The target is a bacterial DUF2787 domain-containing protein.

Target sequence: MTIPFHRDGVSLLVTEPLLVLLNQEAVKYNFDLEQLTRLTFSFRNPDYQPQSGGVHPVEIQLIHGLDGWLFDYVTDFSYQGLGQDTELCKELDFHFLDNEHYLQGWGPLPMADAQELFNMWQNSFLAYAQLGFFTVTVSGD

Starting nanobody (VHH), numbered sequentially along the chain: QLQLVESGGGLVQAGGSMRLSCAASRNSDIFVMGWHRQAPGKQRELVAKILDGSTDYADSVKGRFTISRDNTKNTVYLQMNSLKVEDTAVYYCAAWLLLNPEMYWGQGTQVTVSS

Modelled complex:
């Protein structure tokens, strides 16, 4: 199974290694892609803790378009809050279809800056994934 | 650990000018740097940010404040002109790093604008 990505519908440039990673994870679930409207990838580092840090969790959602699958969003999360009342909140939030990209604390990102951040982010994320930092789950609906 | 050291705060008359500086202990993997401020009894707010060539400002300071960066010194500056009493606050340098994605804060510098 190979996800037929529609790359012309993506507002940020996605590297081939990222597409390869998503295919490698999705193939483990034997999805019938023709019957799905969304694929959601959850990348979680079990060792990430509020006080010790670690590799932040990531969620990537794809949506089934007319000419193939499109990136909907790429989001990473960080623990935020006071003391023992910490919770996992969105930190980096790239929305591909409406071109709305955010970094918590810094507000919206102009398109050129969002592309630069996403390029750097992809390299770091892929390195961590390759080193085995994530437990990955994939769901379709 | 990234360390951020602010300097340049103090007392200034309304209508005056002041320049804040923030030196970073390194500049690799810093995506964004900038300034937040916290006035007495208020929440901390973004004042100005600088990314690779892009700048952005809070509406309340637009046209009066200018953020700039000296890449050779790992330093970001906030030039504050036409200061108003409502600009009185503790100003915090802040940075966000990609490779260790956390918000990093300086210790803050007091800016007091007297009428």
């Amino acid at each position: 199974m190979t996800i037929p990505f529609h790359r012309d519908g993506v507002s940020l440039l996605v590297t081939e290694p990222l597409l390869v990673l998503l295919n490698q994870e999705a193939v483990k679930y034997n999805f019938d892609l023709e019957q799905l409207t969304r694929l959601t990838f959850s990348f979680r580092n079990p060792d990430y803790q509020p006080q010790s840090g670690g590799v932040h969790p990531v969620e990537i959602q794809l949506i089934h378009g007319l000419d193939g699958w499109l990136f909907d969003y790429v989001t990473d999360f960080s623990y935020q809050g006071l003391g023992q009342d910490t919770e996992l909140c969105k930190e980096l939030d790239f929305h591909f279809l409406d071109n709305e990209h955010y970094l918590q604390g810094w507000g919206p990102l102009p398109m050129a800056d969002a592309q630069e951040l996403f390029n750097m982010w992809q390299n770091s994320f892929l390195a961590y994934a390759q080193l085995g930092f994530f437990t990955v789950t994939v769901s379709g609906d | 650990q990234l360390q951020l050291v602010e300097s340049g705060g103090g007392l200034v008359q309304a209508g005056g000018s002041m320049r804040l500086s923030c030196a970073a202990s390194r500049n690799s993997d810093i995506f964004v740097m900038g300034w937040h401020r916290q006035a007495p009894g208020k929440q901390r707010e973004l004042v100005a940010k600088i990314l690779d060539g892009s700048t952005d400002y809070a509406d309340s300071v637009k046209g009066r404040f200018t953020i700039s960066r000296d890449n050779t010194k790992n330093t970001v500056y906030l030039q504050m002109n036409s200061l108003k009493v409502e600009d009185t606050a503790v100003y915090y340098c802040a940075a966000w790093l990609l490779l260790n994605p956390e918000m990093y804060w300086g210790q803050g510098t007091q800016v007091t604008v007297s009428s």

Every structure and outcome here is a computed view of the interface, not a laboratory measurement.

## Round 1: p.Trp96Asn

The edit p.Trp96Asn replaces a large aromatic residue in the binder's CDR3 with a small amide. The parent sequence, meaning the best design so far, has no reliable placement on the target, so the contacts of Trp96 are unknown. With p.Trp96Asn, this binder is predicted to grip the target worse.

The variant cannot be placed either, though losing a broad hydrophobic surface is a plausible cost. The parent sequence keeps Trp96.

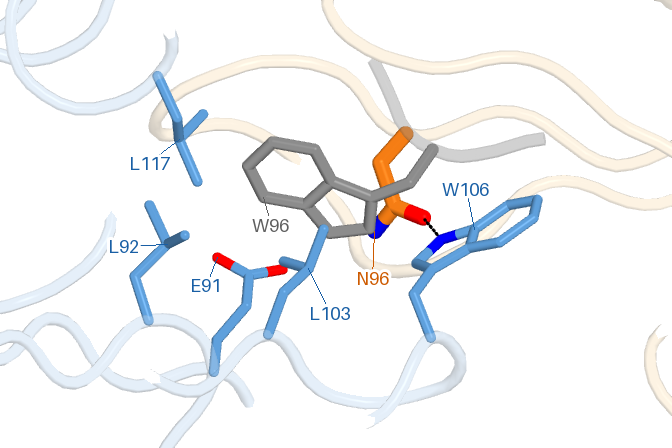
The edit p.Trp96Asn, with the old side chain in gray, the new one in orange, and target Glu91, Leu92, Leu103, Trp106 and Leu117 in blue. Here and below, any dashes link polar atoms that lie close in one sampled model; only those that persist from model to model count as bonds in the text.

## Round 2: p.Leu51His

In CDR2, p.Leu51His puts a polar ring in place of a leucine whose partners are undefined. Given this edit, the variant is expected to fall short of the parent sequence in binding the target.

No dependable pose emerges. Histidine may be too bulky or too polar here, and it is not kept.

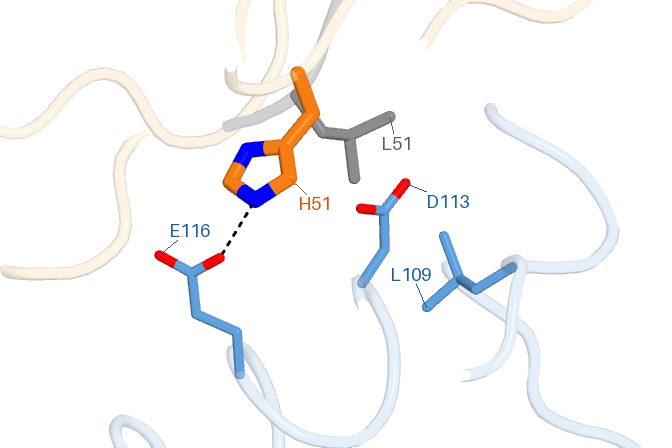
The edit p.Leu51His, with target Leu109, Asp113 and Glu116.

## Round 3: p.Val32Leu

The edit p.Val32Leu adds one carbon to a CDR1 side chain that has no assignable contacts. For this edit, predicted binding to the target is lower.

The binder's position remains uncertain, so contacts cannot explain the result. Valine stays.

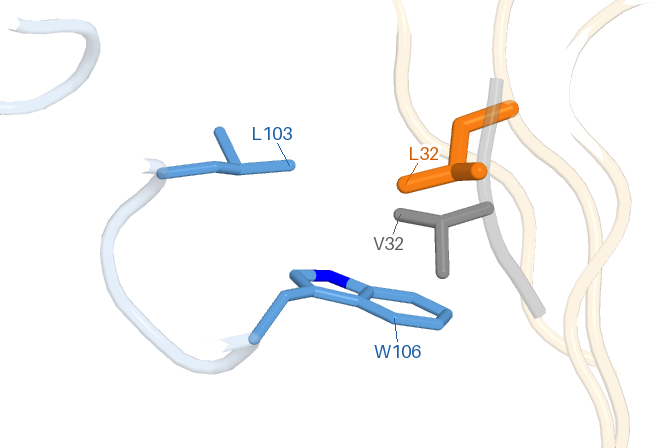
The edit p.Val32Leu, with target Leu103 and Trp106.

## Round 4: p.Met103Leu

In CDR3, p.Met103Leu exchanges a flexible methionine, its contacts also unknown, for a branched residue of similar size. If this edit is made, binding to the target is likely to be poorer.

There is again no trustworthy complex to inspect. Methionine may bend into a space that leucine fits less easily, and the parent sequence retains it.

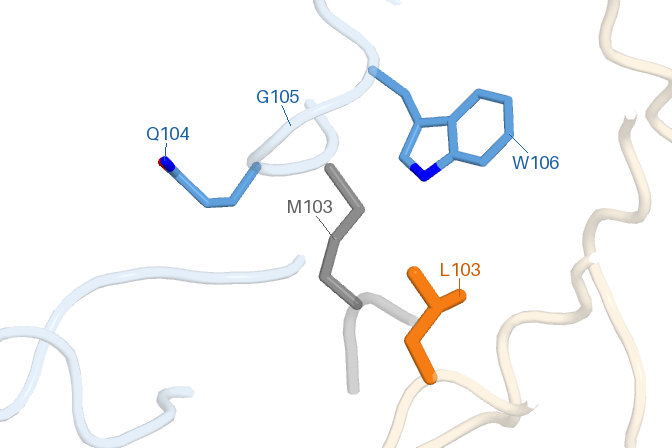
The edit p.Met103Leu, with target Gln104, Gly105 and Trp106.

## Round 5: p.Phe31Ile

The edit p.Phe31Ile trades a CDR1 aromatic ring, with no established partners, for a smaller aliphatic group. The computed verdict on binding is that it worsens.

This variant also lacks a settled pose. Hydrophobicity alone seems insufficient here, and the reach or flatness of the ring may matter. The binder keeps Phe31.

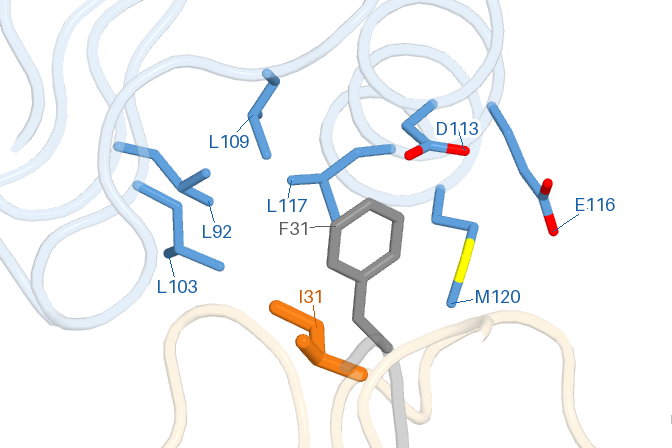
The edit p.Phe31Ile, with target residues including Leu103, Glu116, Leu117 and Met120.

## Round 6: p.Leu51Val

The edit p.Leu51Val shortens the CDR2 leucine, still without defined contacts, while keeping it nonpolar. With this edit, the binder is predicted to grip the target better.

The complex now has a credible pose, in which binder Val51 rests against Asp113 in a target helix. Since both leucine and histidine fare worse, a compact side chain probably lets CDR2 sit closer to that helix. This variant becomes the parent sequence.

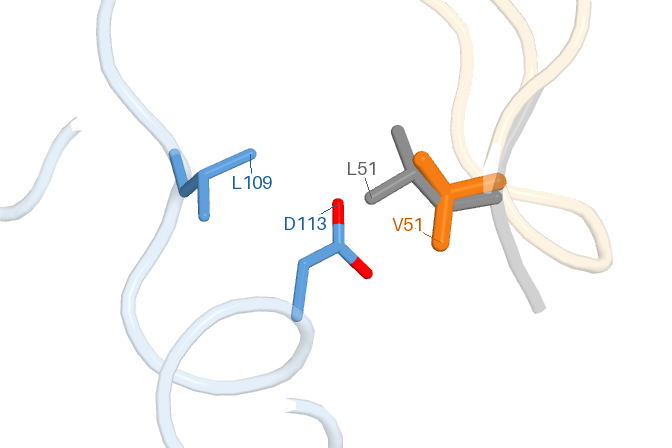
The edit p.Leu51Val, with target Leu109 and Asp113.

## Round 7: p.Ala94Ile

Binder Ala94, at the base of CDR3, lies against Trp106 in a target strand, and p.Ala94Ile enlarges it. Given this edit, the variant is expected to fall far short of the parent sequence in binding.

The binder can no longer be placed reliably. Alanine's methyl group probably leaves room for the target's indole ring that a branched side chain would take away. The edit is dropped.

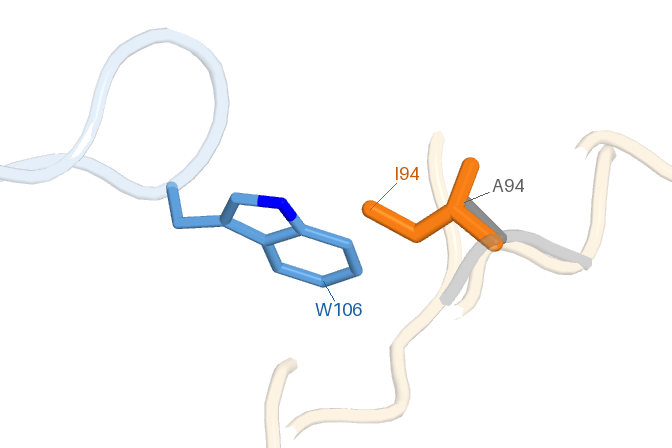
The edit p.Ala94Ile laid onto the parent sequence's pose, with target Trp106.

## Round 8: p.Gly34Trp

The edit p.Gly34Trp puts the largest side chain on a CDR1 glycine that only grazes target Trp106. For this edit, modelled binding to the target is much lower.

The pose becomes uncertain. A light contact need not mean a gap waiting to be filled: the absence of a side chain may be what admits the target's ring. Glycine stays.

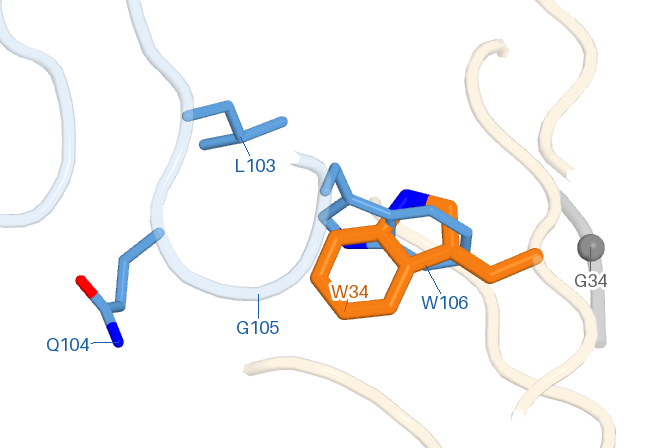
The edit p.Gly34Trp laid onto the parent sequence's pose, with target Leu103, Gln104, Gly105 and Trp106.

## Round 9: p.Trp96Ala

In the parent sequence, Trp96 of CDR3 hydrogen-bonds to target Glu91 and lies against target Glu91, Leu92, Leu103, Trp106 and Leu117. If p.Trp96Ala cuts it to a methyl group, binding is likely to be far poorer.

No convincing placement remains. Tryptophan combines a hydrogen-bond donor with a surface wide enough to span strand and helix residues, which neither alanine nor asparagine appears able to replace. It is retained.

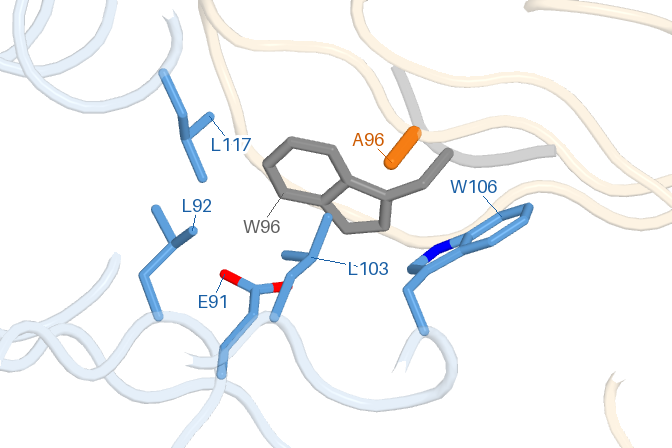
The edit p.Trp96Ala, with target Glu91, Leu92, Leu103, Trp106 and Leu117.

## Round 10: p.Phe31Ala

The edit p.Phe31Ala removes the CDR1 ring that touches target Leu103 and Leu117. The predicted verdict is weakened binding.

The variant has no well-defined pose. Together with the isoleucine result, this suggests that covering these target leucines takes a large, flat side chain. Phenylalanine remains.

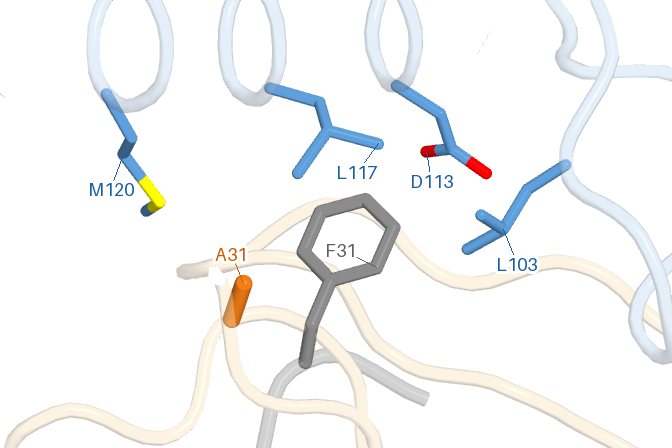
The edit p.Phe31Ala, with target Leu103, Asp113, Leu117 and Met120.

## Round 11: p.Ala94Lys

The edit p.Ala94Lys introduces a long, positively charged chain where the binder's alanine meets target Trp106. With this edit, the binder is predicted to grip the target far worse.

Its placement is no longer dependable. Lysine can pair favorably with an aromatic face, but here it probably lacks the room and may also bury a charge. The edit is discarded.

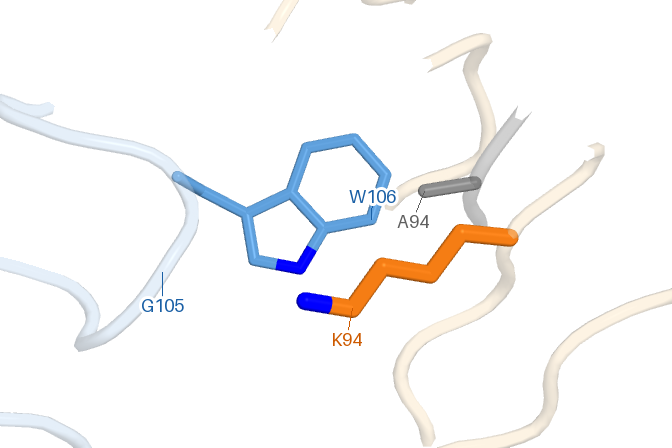
The edit p.Ala94Lys, with target Gly105 and Trp106.

## Round 12: p.Met33Tyr

Binder Met33 in CDR1 just brushes target Trp106, and p.Met33Tyr gives it a rigid aromatic ring. Given this edit, the variant is expected to bind far less well than the parent sequence.

No reliable pose survives, and so faint a contact hardly explains the loss. Tyrosine might disturb the binder's own packing beneath this surface. Methionine is kept.

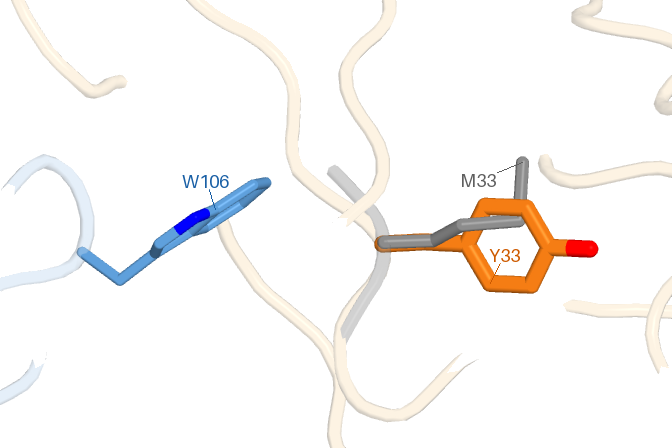
The edit p.Met33Tyr laid onto the parent sequence's pose, with target Trp106.

## Round 13: p.Ala94Met

The edit p.Ala94Met replaces the alanine beside target Trp106 with a flexible, uncharged chain. For this edit, computed binding is much lower.

The complex again loses its defined arrangement. Branched, charged and flexible replacements all fare badly, which points to size as their shared problem. The binder keeps Ala94.

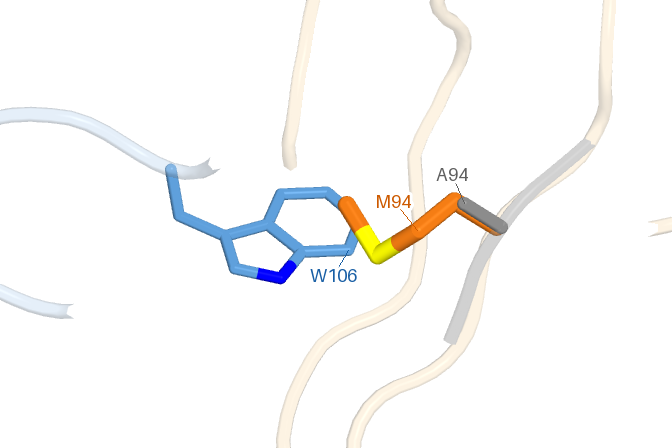
The edit p.Ala94Met laid onto the parent sequence's pose, with target Trp106.

## Round 14: p.Pro101Gln

Binder Pro101 in CDR3 leans on His56 in a target loop, and p.Pro101Gln swaps its ring for a longer amide side chain. If this edit is made, binding to the target is likely to be far better.

The new Gln101 keeps that contact and hydrogen-bonds to target His56, Asp76 and Glu91. Proline cannot donate hydrogen bonds, whereas glutamine both donates and accepts them, which probably suits this polar, acidic patch. The edit joins Val51 in the parent sequence.

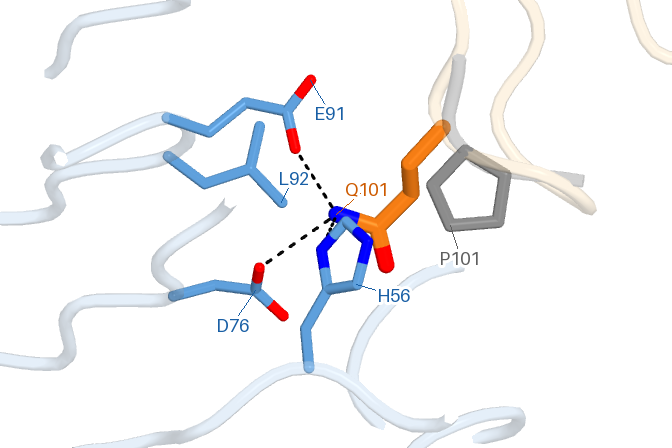
The edit p.Pro101Gln, with target His56, Asp76, Glu91 and Leu92.

## Round 15: p.Leu98Phe

The edit p.Leu98Phe enlarges a CDR3 leucine that touches Met120 in a target helix. The modelled verdict is improved binding.

Binder Phe98 still meets target Met120 and also reaches target Leu117, Trp121 and Ser124. The ring seems to cover more of this largely hydrophobic helical face, where there is room for added bulk. The edit is carried forward.

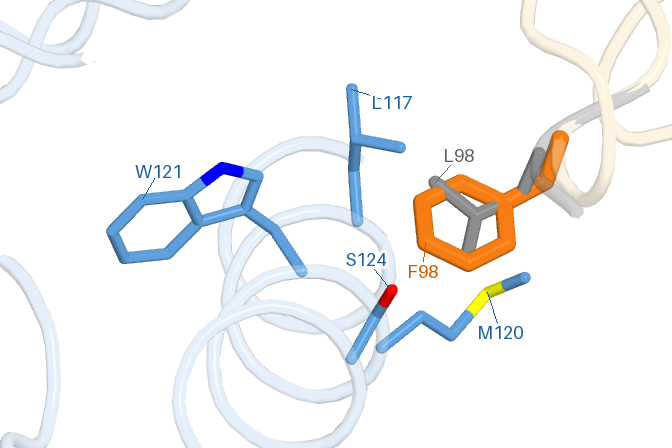
The edit p.Leu98Phe, with target Leu117, Met120, Trp121 and Ser124.

## Round 16: p.Val32Leu

The edit p.Val32Leu returns, now in a parent sequence whose Val32 sits against target Trp106. With this edit, the binder is predicted to grip the target worse.

Binder Leu32 touches target Leu103 as well as Trp106, but its neighbors change partners. Binder Phe31 loses target Leu103 and gains target Met120, while binder Trp96 loses target Trp106. The longer side chain may gain its contact by crowding these aromatic residues, so an edit is best judged along with its surroundings. Valine stays.

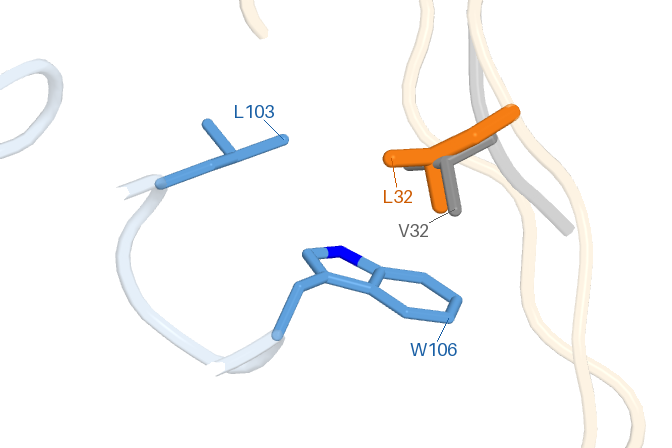
The edit p.Val32Leu, with target Leu103 and Trp106.

## Round 17: p.Gln101Pro

The edit p.Gln101Pro restores proline in place of the glutamine that hydrogen-bonds to target His56, Asp76 and Glu91. Given this edit, the variant is expected to fall far below the parent sequence in binding.

The binder adopts a different pose, with its Pro101 against target Tyr48, Gly53, Gly54 and His56. This reversal supports the idea that glutamine's hydrogen bonds help set the binder's orientation. Glutamine is retained.

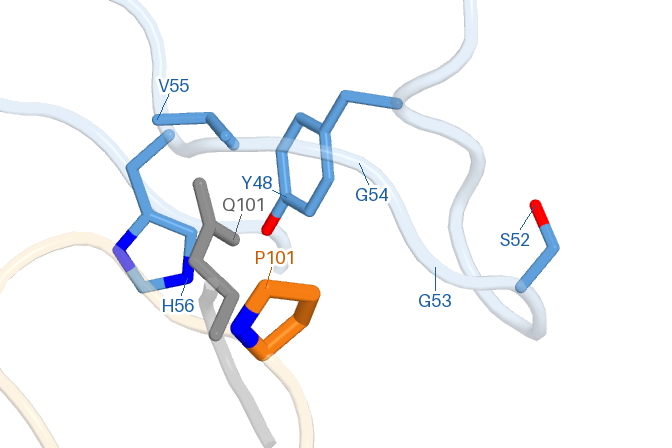
The edit p.Gln101Pro, with the parent binder laid onto the new pose beside target Tyr48, Ser52, Gly53, Gly54, Val55 and His56.

## Round 18: p.Asp52Asn

Binder Asp52 in CDR2 lies near target Glu116, which is also negative, and p.Asp52Asn removes the binder's charge with little change of shape. For this edit, predicted binding is about steady.

The new Asn52 hydrogen-bonds to target Glu116. The contacts do not explain why trading repulsion for a bond brings no clear gain, though water may soften both interactions. The parent sequence keeps Asp52.

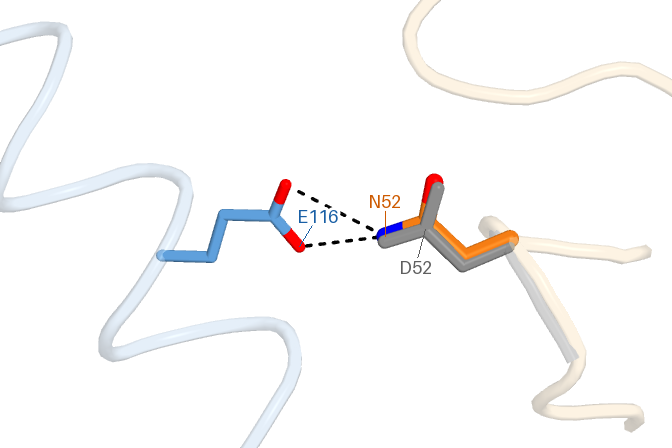
The edit p.Asp52Asn, with target Glu116.

## What the predictions favor

The best design overall carries p.Leu51Val, p.Leu98Phe and p.Pro101Gln. Its interface is modelled with confidence, and it is predicted to bind far better than the starting nanobody.

Final sequence: QLQLVESGGGLVQAGGSMRLSCAASRNSDIFVMGWHRQAPGKQRELVAKIVDGSTDYADSVKGRFTISRDNTKNTVYLQMNSLKVEDTAVYYCAAWLFLNQEMYWGQGTQVTVSS

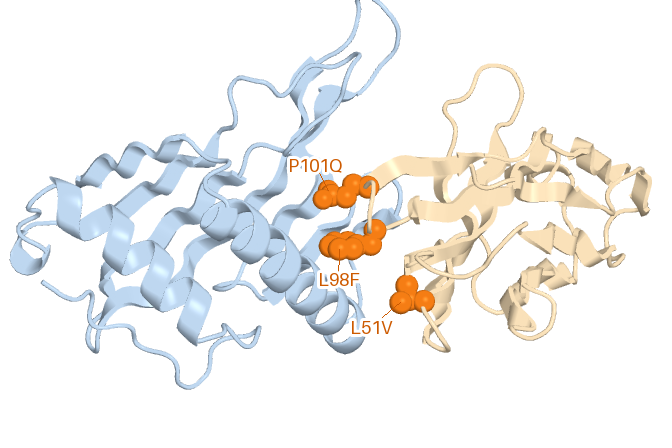
The whole final complex, with the target in pale blue, the binder in pale orange and the side chains that differ from the start as orange spheres.

The predictions favor a binder that surrounds target Trp106 without crowding it. Binder Val32, His36, Leu46, Lys49, Ala94, Trp96 and Met103 all touch this residue. The binder's His36 also hydrogen-bonds to the backbone of target Gly105, and its Lys49 to the backbone of target Trp106 and Pro108, although no edit tests either position.

Large aromatic side chains are favored at binder positions 31, 96 and 98, where together they cover the hydrophobic surface formed by target Leu92, Leu103, Leu117, Met120 and Trp121. Binder position 101 does better with a glutamine that can hydrogen-bond to target His56, Asp76 and Glu91. In CDR2, compact Val51 suits the approach to target Asp113, which binder Ser54 hydrogen-bonds, while position 52 accepts aspartate or asparagine about equally.

In the binder, the predictions argue against proline at 101, leucine at 103, smaller non-aromatic residues at 31 or 96, and larger residues at 32 or 51. They also weigh heavily against added bulk at 33, 34 or 94, where the binder appears to need its existing shape to make room for target Trp106.